The binder, an antibody Fv, covers a surface of the bacterial UPF0246 protein YaaA made of acidic helical segments, adjoining loops, and strands that mix nonpolar side chains with lysines. Every structure and binding effect described here is computed, and none is measured.

Target sequence: MVVNLASEEYFKSVKPKKLNAELIKPVFLDEKNGKFKVVSFYAKKARGLMSRFIIENRLTKPEQLTAFDREGYFFDEETSTQDELVFKRYEQ

Starting design: VH: EVQLVESGGGLVQPGGSLRLSCAASGFDDSGKSMHWVRQAPGKGLEWVAYIGYLMGSTSYADSVKGRFTISADTSKNTAYLQMNSLRAEDTAVYYCARVARDPEEITGLAYWGQGTLVTVSS VL: DIQMTQSPSSLSASVGDRVTITCRASQSIRYALAWYQQKPGKAPKLLIYSGSKLASGVPSRFSGSRSGTDFTLTISSLQPEDFATYYCQQYDRKTATFGQGTKVEIK

Predicted complex (target, then binder):
Amino acid sequence: MVVNLASEEYFKSVKPKKLNAELIKPVFLDEKNGKFKVVSFYAKKARGLMSRFIIENRLTKPEQLTAFDREGYFFDEETSTQDELVFKRYEQ
Amino acid sequence: EVQLVESGGGLVQPGGSLRLSCAASGFDDSGKSMHWVRQAPGKGLEWVAYIGYLMGSTSYADSVKGRFTISADTSKNTAYLQMNSLRAEDTAVYYCARVARDPEEITGLAYWGQGTLVTVSS
Amino acid sequence: DIQMTQSPSSLSASVGDRVTITCRASQSIRYALAWYQQKPGKAPKLLIYSGSKLASGVPSRFSGSRSGTDFTLTISSLQPEDFATYYCQQYDRKTATFGQGTKVEIK
Repeated sequence: MVVNLASEEYFKSVKPKKLNAELIKPVFLDEKNGKFKVVSFYAKKARGLMSRFIIENRLTKPEQLTAFDREGYFFDEETSTQDELVFKRYEQ
Repeated sequence: EVQLVESGGGLVQPGGSLRLSCAASGFDDSGKSMHWVRQAPGKGLEWVAYIGYLMGSTSYADSVKGRFTISADTSKNTAYLQMNSLRAEDTAVYYCARVARDPEEITGLAYWGQGTLVTVSS
Repeated sequence: DIQMTQSPSSLSASVGDRVTITCRASQSIRYALAWYQQKPGKAPKLLIYSGSKLASGVPSRFSGSRSGTDFTLTISSLQPEDFATYYCQQYDRKTATFGQGTKVEIK
């Protein structure tokens, strides 16, 4: 399992179609005015929290990522796919 | 047009088993989850079970844990509720229900079936 | 374990009345609360989600609000089709919990 925690710009340089591994992209959305959307600053922090969560718990399987709940984020099954796991957080 | 249609209800004796089905149609995709909610005659709504299709996660109300099993066949757009060791207090109309899929919002149960009656009586 | 305490259990009202129904959560559920309307012999219908957002096709006389763990459904001017039973539901946890229901009857 390879978890994409890189910015969009850096990940393009990795040539992901040549990877011989399962590729998972966590996506982080924050609520603003009743809508969940990407907020770049918070998404960057959330990617760091996810990296720490994976390392601290020695996670090796995609389904284990859905337990991530740090800083009020929760997994949203309805908008997720096999390759893209969506996490949401209500406005603080 | 989106639809949820329950089937499989009927009369069963205490201790018996019954399997309910919930067929989904008209959704842009197969959906990602399903809920079962029941209502005893003259009583309020009681949530029963949930299944998430992507990771196969399930949860159950305490009143049915160990006796009921929720499952899904995503290739048929159908969820199931296997009910074992049925009791008189399980008598209810059983609804399947689903949230609306929305990338920007979290909704309540936006779609409901018509319900199927389960009667547990000697 | 989150309990939802809904009040009143029933009320009588006339067409045109302002009706208020409350629901209290035993602990914080943030904004994860929905309101449903149910008529006899019918499935529930979603009215309000996220505490205050109006579901598609629901008349604007319905509104929802939140103050801490207290949630309110308001019908600003009751119509004949609004005589029904109303339920709140929290969805902030792995399980869902419904309130006991409020039956709105014609006076």

Binder residues are marked HC (heavy chain) or LC (light chain), and unmarked residues belong to the target. Numbering runs sequentially along each chain. Initially, HC CDR1 and CDR2 lie against the stretch from Glu77 to Gln82, HC CDR3 reaches Lys35, Phe36 and Lys88, and the light chain touches Gly34 and Tyr90. Each trial is compared with the parent sequence, the best design so far.

The first trial puts isoleucine in place of HC Leu54 and valine in place of LC Lys53, and predicted binding is essentially unchanged. Isoleucine keeps leucine's backbone hydrogen bond to Glu77 and its packing on Glu77, Thr81 and Gln82, trading contact with Ser80 for a backbone bond to Gln82. Valine gives up lysine's hold on Gly34, which appears dispensable here.

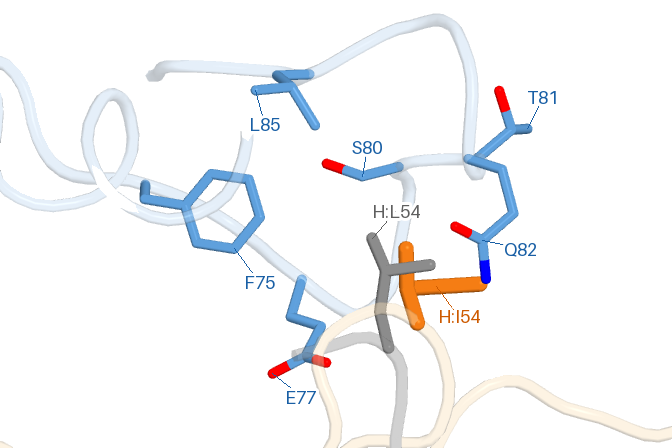
Isoleucine in place of HC Leu54 near Glu77, Thr81 and Gln82, with the old side chain gray, the new one orange and target residues blue. Here and below, any dashes link polar atoms that lie close in one sampled model; only those that persist from model to model count as bonds in the text.

With tyrosine in place of HC Gly52 and alanine in place of HC Pro103, predicted affinity falls sharply. The glycine only grazes Glu77, and the proline lies loosely by Leu29, Phe36, Thr79 and Lys88. The variant cannot be placed reliably; a ring may not fit where glycine sits, but either mutation could be responsible.

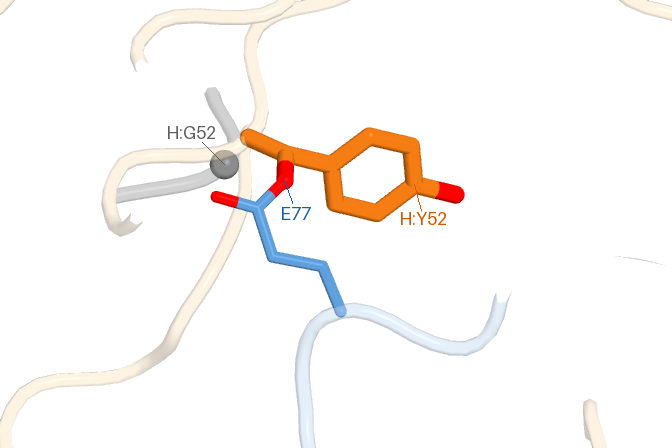
Tyrosine in place of HC Gly52, with Glu77.

Phenylalanine in place of HC Tyr50, in CDR2, performs about like the parent sequence in silico. Tyrosine only brushes Glu77 and phenylalanine makes no lasting contact, so the hydroxyl seems to contribute little at this stage.

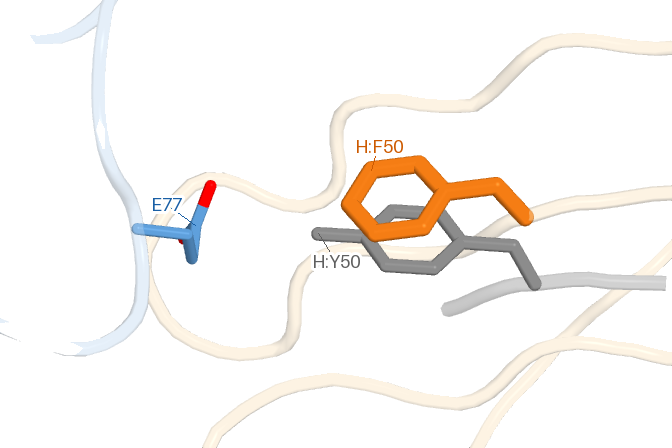
Phenylalanine in place of HC Tyr50, with Glu77.

Lysine in place of HC Arg101, with isoleucine in place of HC Asp102, leaves predicted affinity about level. Arginine's hydrogen bond to the Glu78 backbone disappears, as does aspartate's backbone bond to Lys88. Neither seems essential, although new packing of LC Ala32 on Tyr90 may compensate.

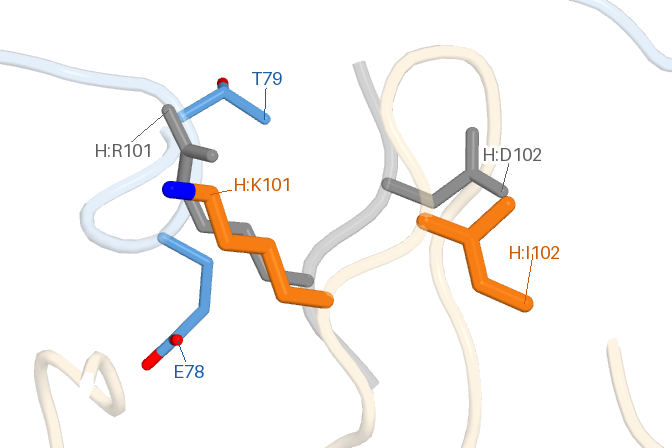
Lysine in place of HC Arg101 and isoleucine in place of HC Asp102, with Glu78 and Thr79.

Aspartate in place of HC Leu54 reduces predicted binding. Leucine rests on Glu77, Ser80, Thr81 and Gln82, whereas the variant has no dependable binding geometry. A short carboxylate probably covers this patch poorly and brings like charge close to Glu77.

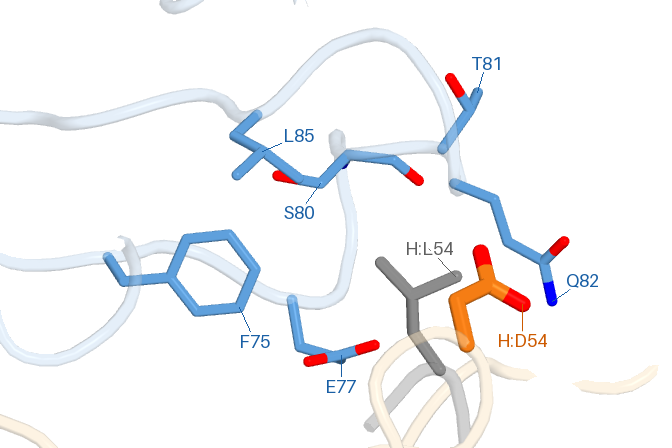
Aspartate in place of HC Leu54, with Glu77, Ser80, Thr81 and Gln82.

Carrying asparagine in place of HC Ser57 and phenylalanine in place of HC Ile106, the design is much less likely to bind, by the model. Serine scarcely meets Glu77, but isoleucine nestles against Phe36, Phe74 and Lys88. No trustworthy complex emerges, perhaps because a rigid ring crowds those neighbors.

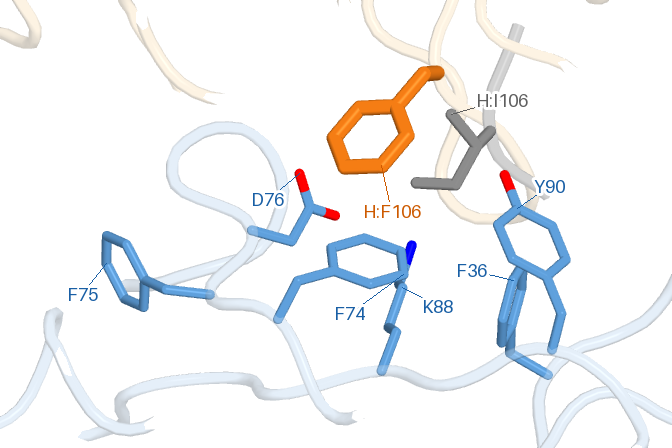
Phenylalanine in place of HC Ile106, with Phe36, Phe74 and Lys88.

Asparagine in place of HC Tyr50, together with valine in place of HC Gly52, underperforms in silico. Both original residues lie at the fringe of Glu77, and the variant's position is uncertain. Such faint contacts do not explain the loss, which may involve the shape of CDR2.

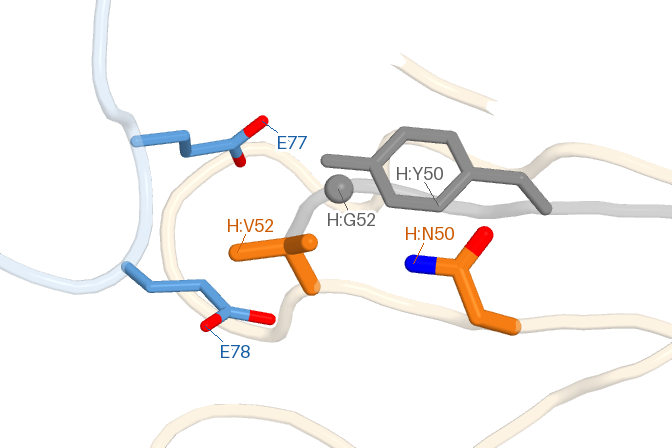
Asparagine in place of HC Tyr50 and valine in place of HC Gly52, with Glu77 and Glu78.

When isoleucine stands in place of HC Gly52 and glutamate in place of HC Leu54, predicted affinity falls. The model finds no convincing arrangement to replace leucine's packing. Added bulk and an added negative charge beside Glu77 are both plausible causes.

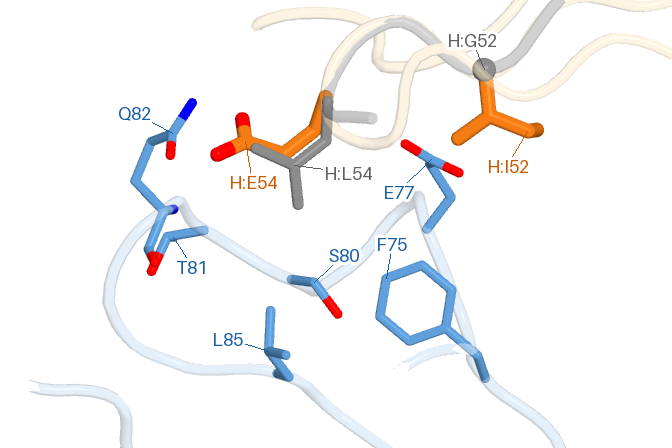
Isoleucine in place of HC Gly52 and glutamate in place of HC Leu54, overlaid on the parent sequence's pose near Glu77 and Gln82.

Phenylalanine in place of both HC Tyr53 and HC Ile106 greatly reduces predicted binding. The tyrosine hardly touches Glu77, and the variant again cannot be docked with confidence. Two large losses now share the ring at HC 106, suggesting a poor fit by Phe36 and Phe74, though that mutation is never tested alone.

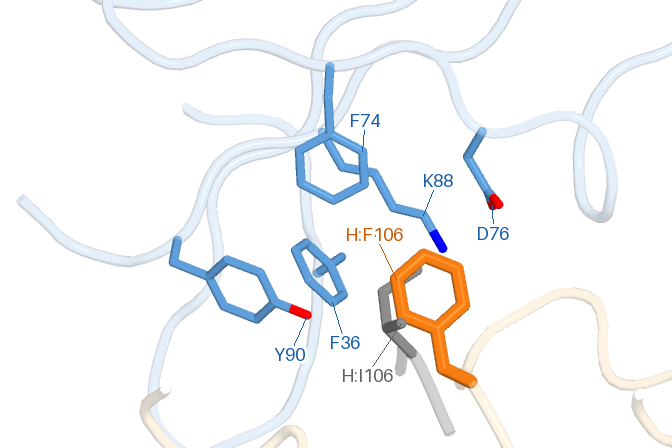
Phenylalanine in place of HC Ile106, with Phe36, Phe74 and Lys88.

With asparagine in place of HC Gly31 and isoleucine in place of HC Pro103, predicted affinity rises sharply. Neither residue at HC 31 holds a steady target contact. Where proline only skims the surface, isoleucine packs on Leu29, Thr79 and Val86 and forms a backbone hydrogen bond to Lys88. Its branched side chain suits this largely nonpolar patch, and unlike proline it has a backbone NH to donate. HC Tyr50 also gains a bond to Glu77, and HC Glu105 one to Lys88. The contacts point to isoleucine, but the mutations are not separated, and both enter the parent sequence.

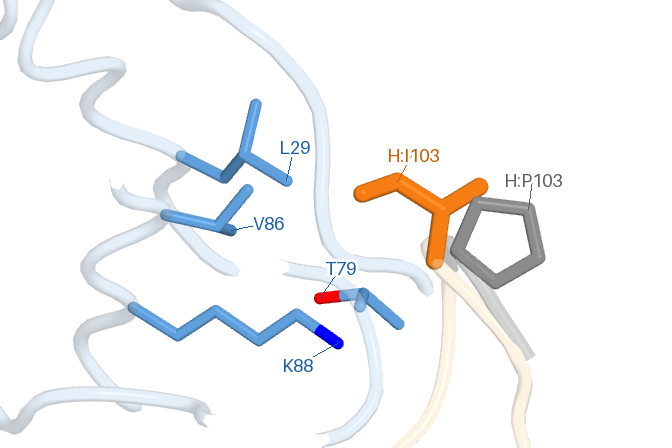
Isoleucine in place of HC Pro103, with Leu29, Thr79, Val86 and Lys88.

Leucine in place of HC Tyr53 and serine in place of HC Met55 leave predicted binding much the same. Both positions keep their backbone bonds to Glu77. Serine loses methionine's packing on Glu63 and Leu85, but still meets Thr66, adds Phe75 and offers Glu77 another hydrogen bond, apparently an even exchange.

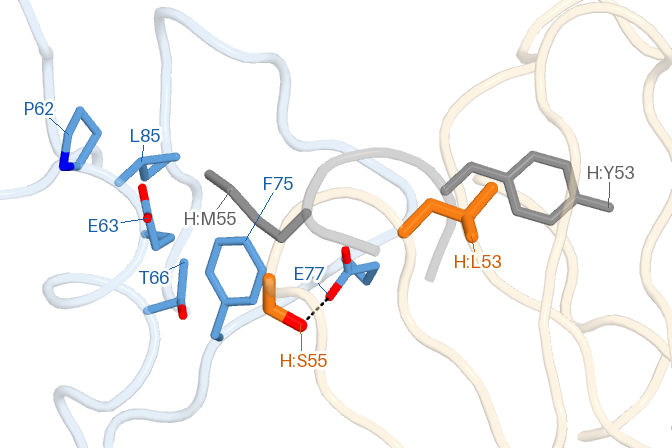
Leucine in place of HC Tyr53 and serine in place of HC Met55, with Glu63, Thr66, Phe75 and Glu77.

Glutamine in place of HC Leu54 makes the design less likely to bind, by the model. The backbone bond to Glu77 survives, but packing on Ser80 and Gln82 is lost, along with the HC Tyr50 bond to Glu77. Because glutamine is neutral, charge repulsion cannot be the whole story at this position, which seems to favor an aliphatic side chain.

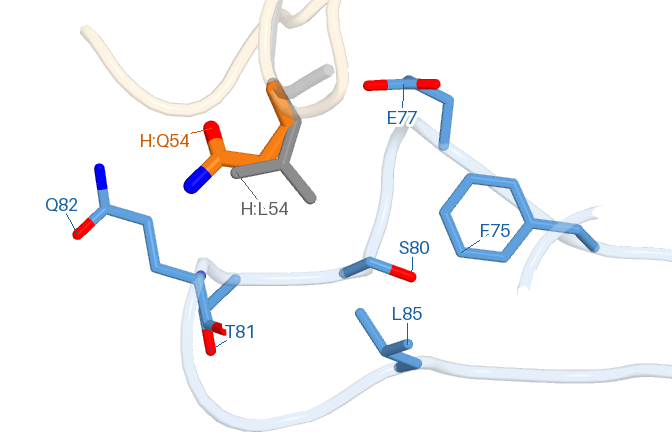
Glutamine in place of HC Leu54, with Glu77, Ser80, Thr81 and Gln82.

Glycine in place of HC Lys32, in CDR1, outperforms the parent sequence in silico. Lysine packs on Glu78 and bonds to the Ser80 backbone, while glycine barely reaches Glu78. Elsewhere, HC Met55 gains packing on Phe75 and Glu77, and HC Arg101 on Thr79, while other contacts lapse. The contacts give no clear explanation, though removing the long side chain may let neighboring loops settle. The glycine is carried forward.

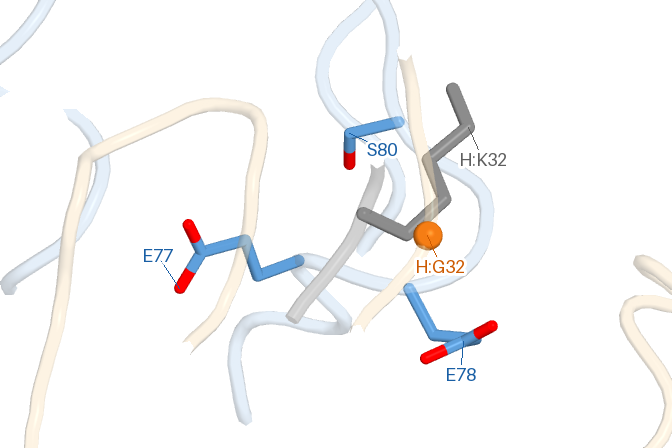
Glycine in place of HC Lys32, with Glu77, Glu78 and Ser80.

Predicted affinity holds about steady with phenylalanine in place of HC Glu104. Both residues bond to Phe36 backbone to backbone, which probably explains why such different side chains serve. The neighboring salt bridge from HC Glu105 to Lys35 is lost without evident cost.

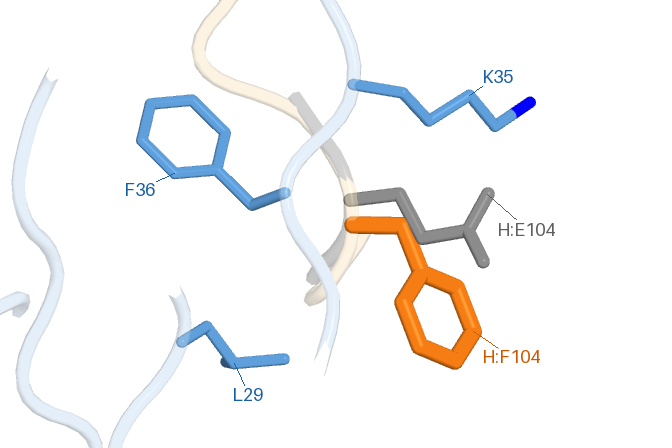
Phenylalanine in place of HC Glu104, with Leu29, Lys35 and Phe36.

Tyrosine in place of LC Asp92, in CDR3, reduces predicted binding. Aspartate has no stable target contact, whereas tyrosine packs on Tyr90, and new hydrogen bonds appear elsewhere. However, HC Arg101 lets go of Thr79 and the Ser80 backbone, so the added ring may shift the heavy chain's fit.

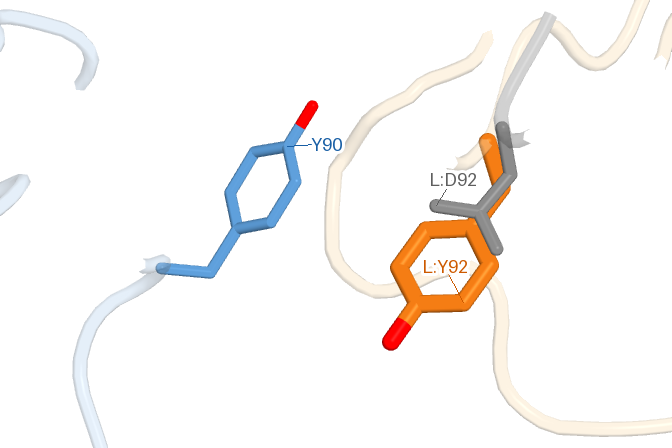
Tyrosine in place of LC Asp92, with Tyr90.

Combining phenylalanine in place of HC Glu104 with tyrosine in place of LC Asp92 underperforms in silico. The Phe36 backbone bond persists, the tyrosine again meets Tyr90, and HC Arg101 again loses Ser80. The single mutations implicate the tyrosine.

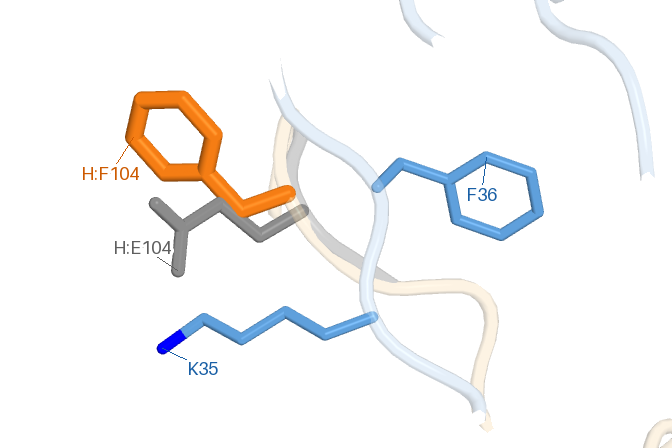
Phenylalanine in place of HC Glu104, with Lys35 and Phe36.

Given arginine in place of HC Ser57, the design is about as likely to bind, by the model. Serine now hydrogen-bonds to Glu77, and the longer arginine bonds to Thr66 instead, one polar contact seemingly making up for the other.

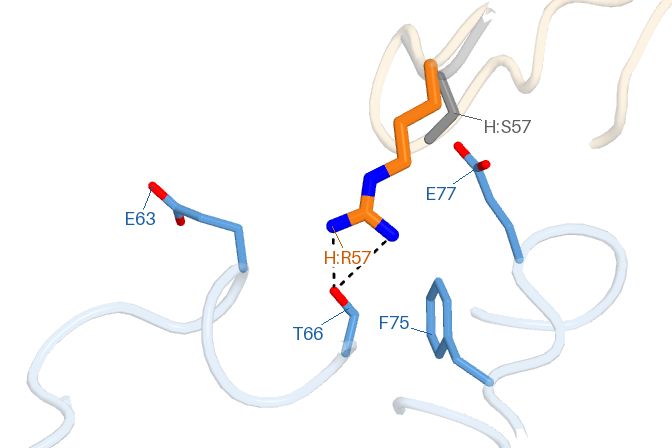
Arginine in place of HC Ser57, with Glu63, Thr66, Phe75 and Glu77.

Arginine in place of both HC Ser57 and HC Glu105 leaves predicted binding roughly unchanged. HC Arg57 again finds Thr66. The charge reversal at HC 105 removes the salt bridge to Lys35 but preserves the backbone bond to Lys88, further suggesting that the bridge matters little.

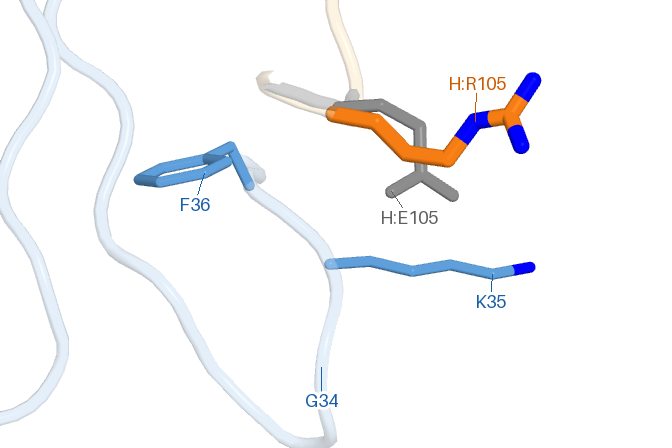
Arginine in place of HC Glu105, with Gly34, Lys35 and Phe36.

The best design overall carries HC Asn31, HC Gly32 and HC Ile103. It far outperforms the starting design in silico, and its interface is predicted with confidence.

Final design: VH: EVQLVESGGGLVQPGGSLRLSCAASGFDDSNGSMHWVRQAPGKGLEWVAYIGYLMGSTSYADSVKGRFTISADTSKNTAYLQMNSLRAEDTAVYYCARVARDIEEITGLAYWGQGTLVTVSS VL: DIQMTQSPSSLSASVGDRVTITCRASQSIRYALAWYQQKPGKAPKLLIYSGSKLASGVPSRFSGSRSGTDFTLTISSLQPEDFATYYCQQYDRKTATFGQGTKVEIK

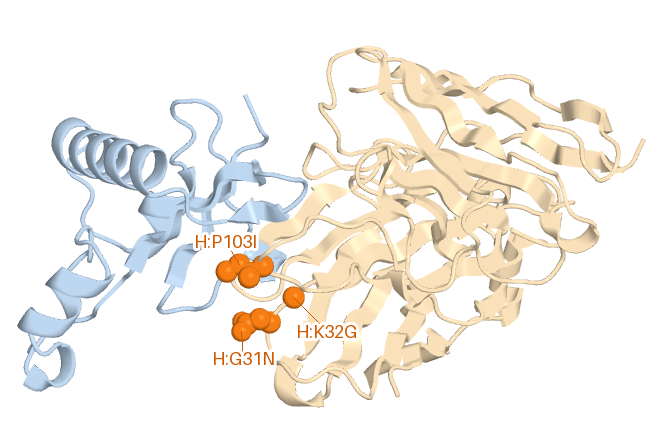
The final complex, with the target pale blue, the binder pale orange and side chains that differ from the start as orange spheres.

Against this target, the predictions favor aliphatic side chains at three places: isoleucine at HC 103 on Leu29, Thr79 and Val86; isoleucine at HC 106 on Phe36, Phe74 and Lys88; and leucine or isoleucine at HC 54 on Glu77, Thr81 and Gln82. They also favor glycine over lysine at HC 32. Backbone hydrogen bonds link CDR2 of the heavy chain to Glu77 and its CDR3 to Phe36 and Lys88, leaving latitude in the side chains at HC 55, 104 and 105. Charge pairing with Lys35 appears optional. The predictions argue against acidic residues or glutamine at HC 54 and tyrosine at LC 92. Phenylalanine at HC 106 and larger residues in place of HC Gly52 also look best avoided, though they are seen only alongside other mutations.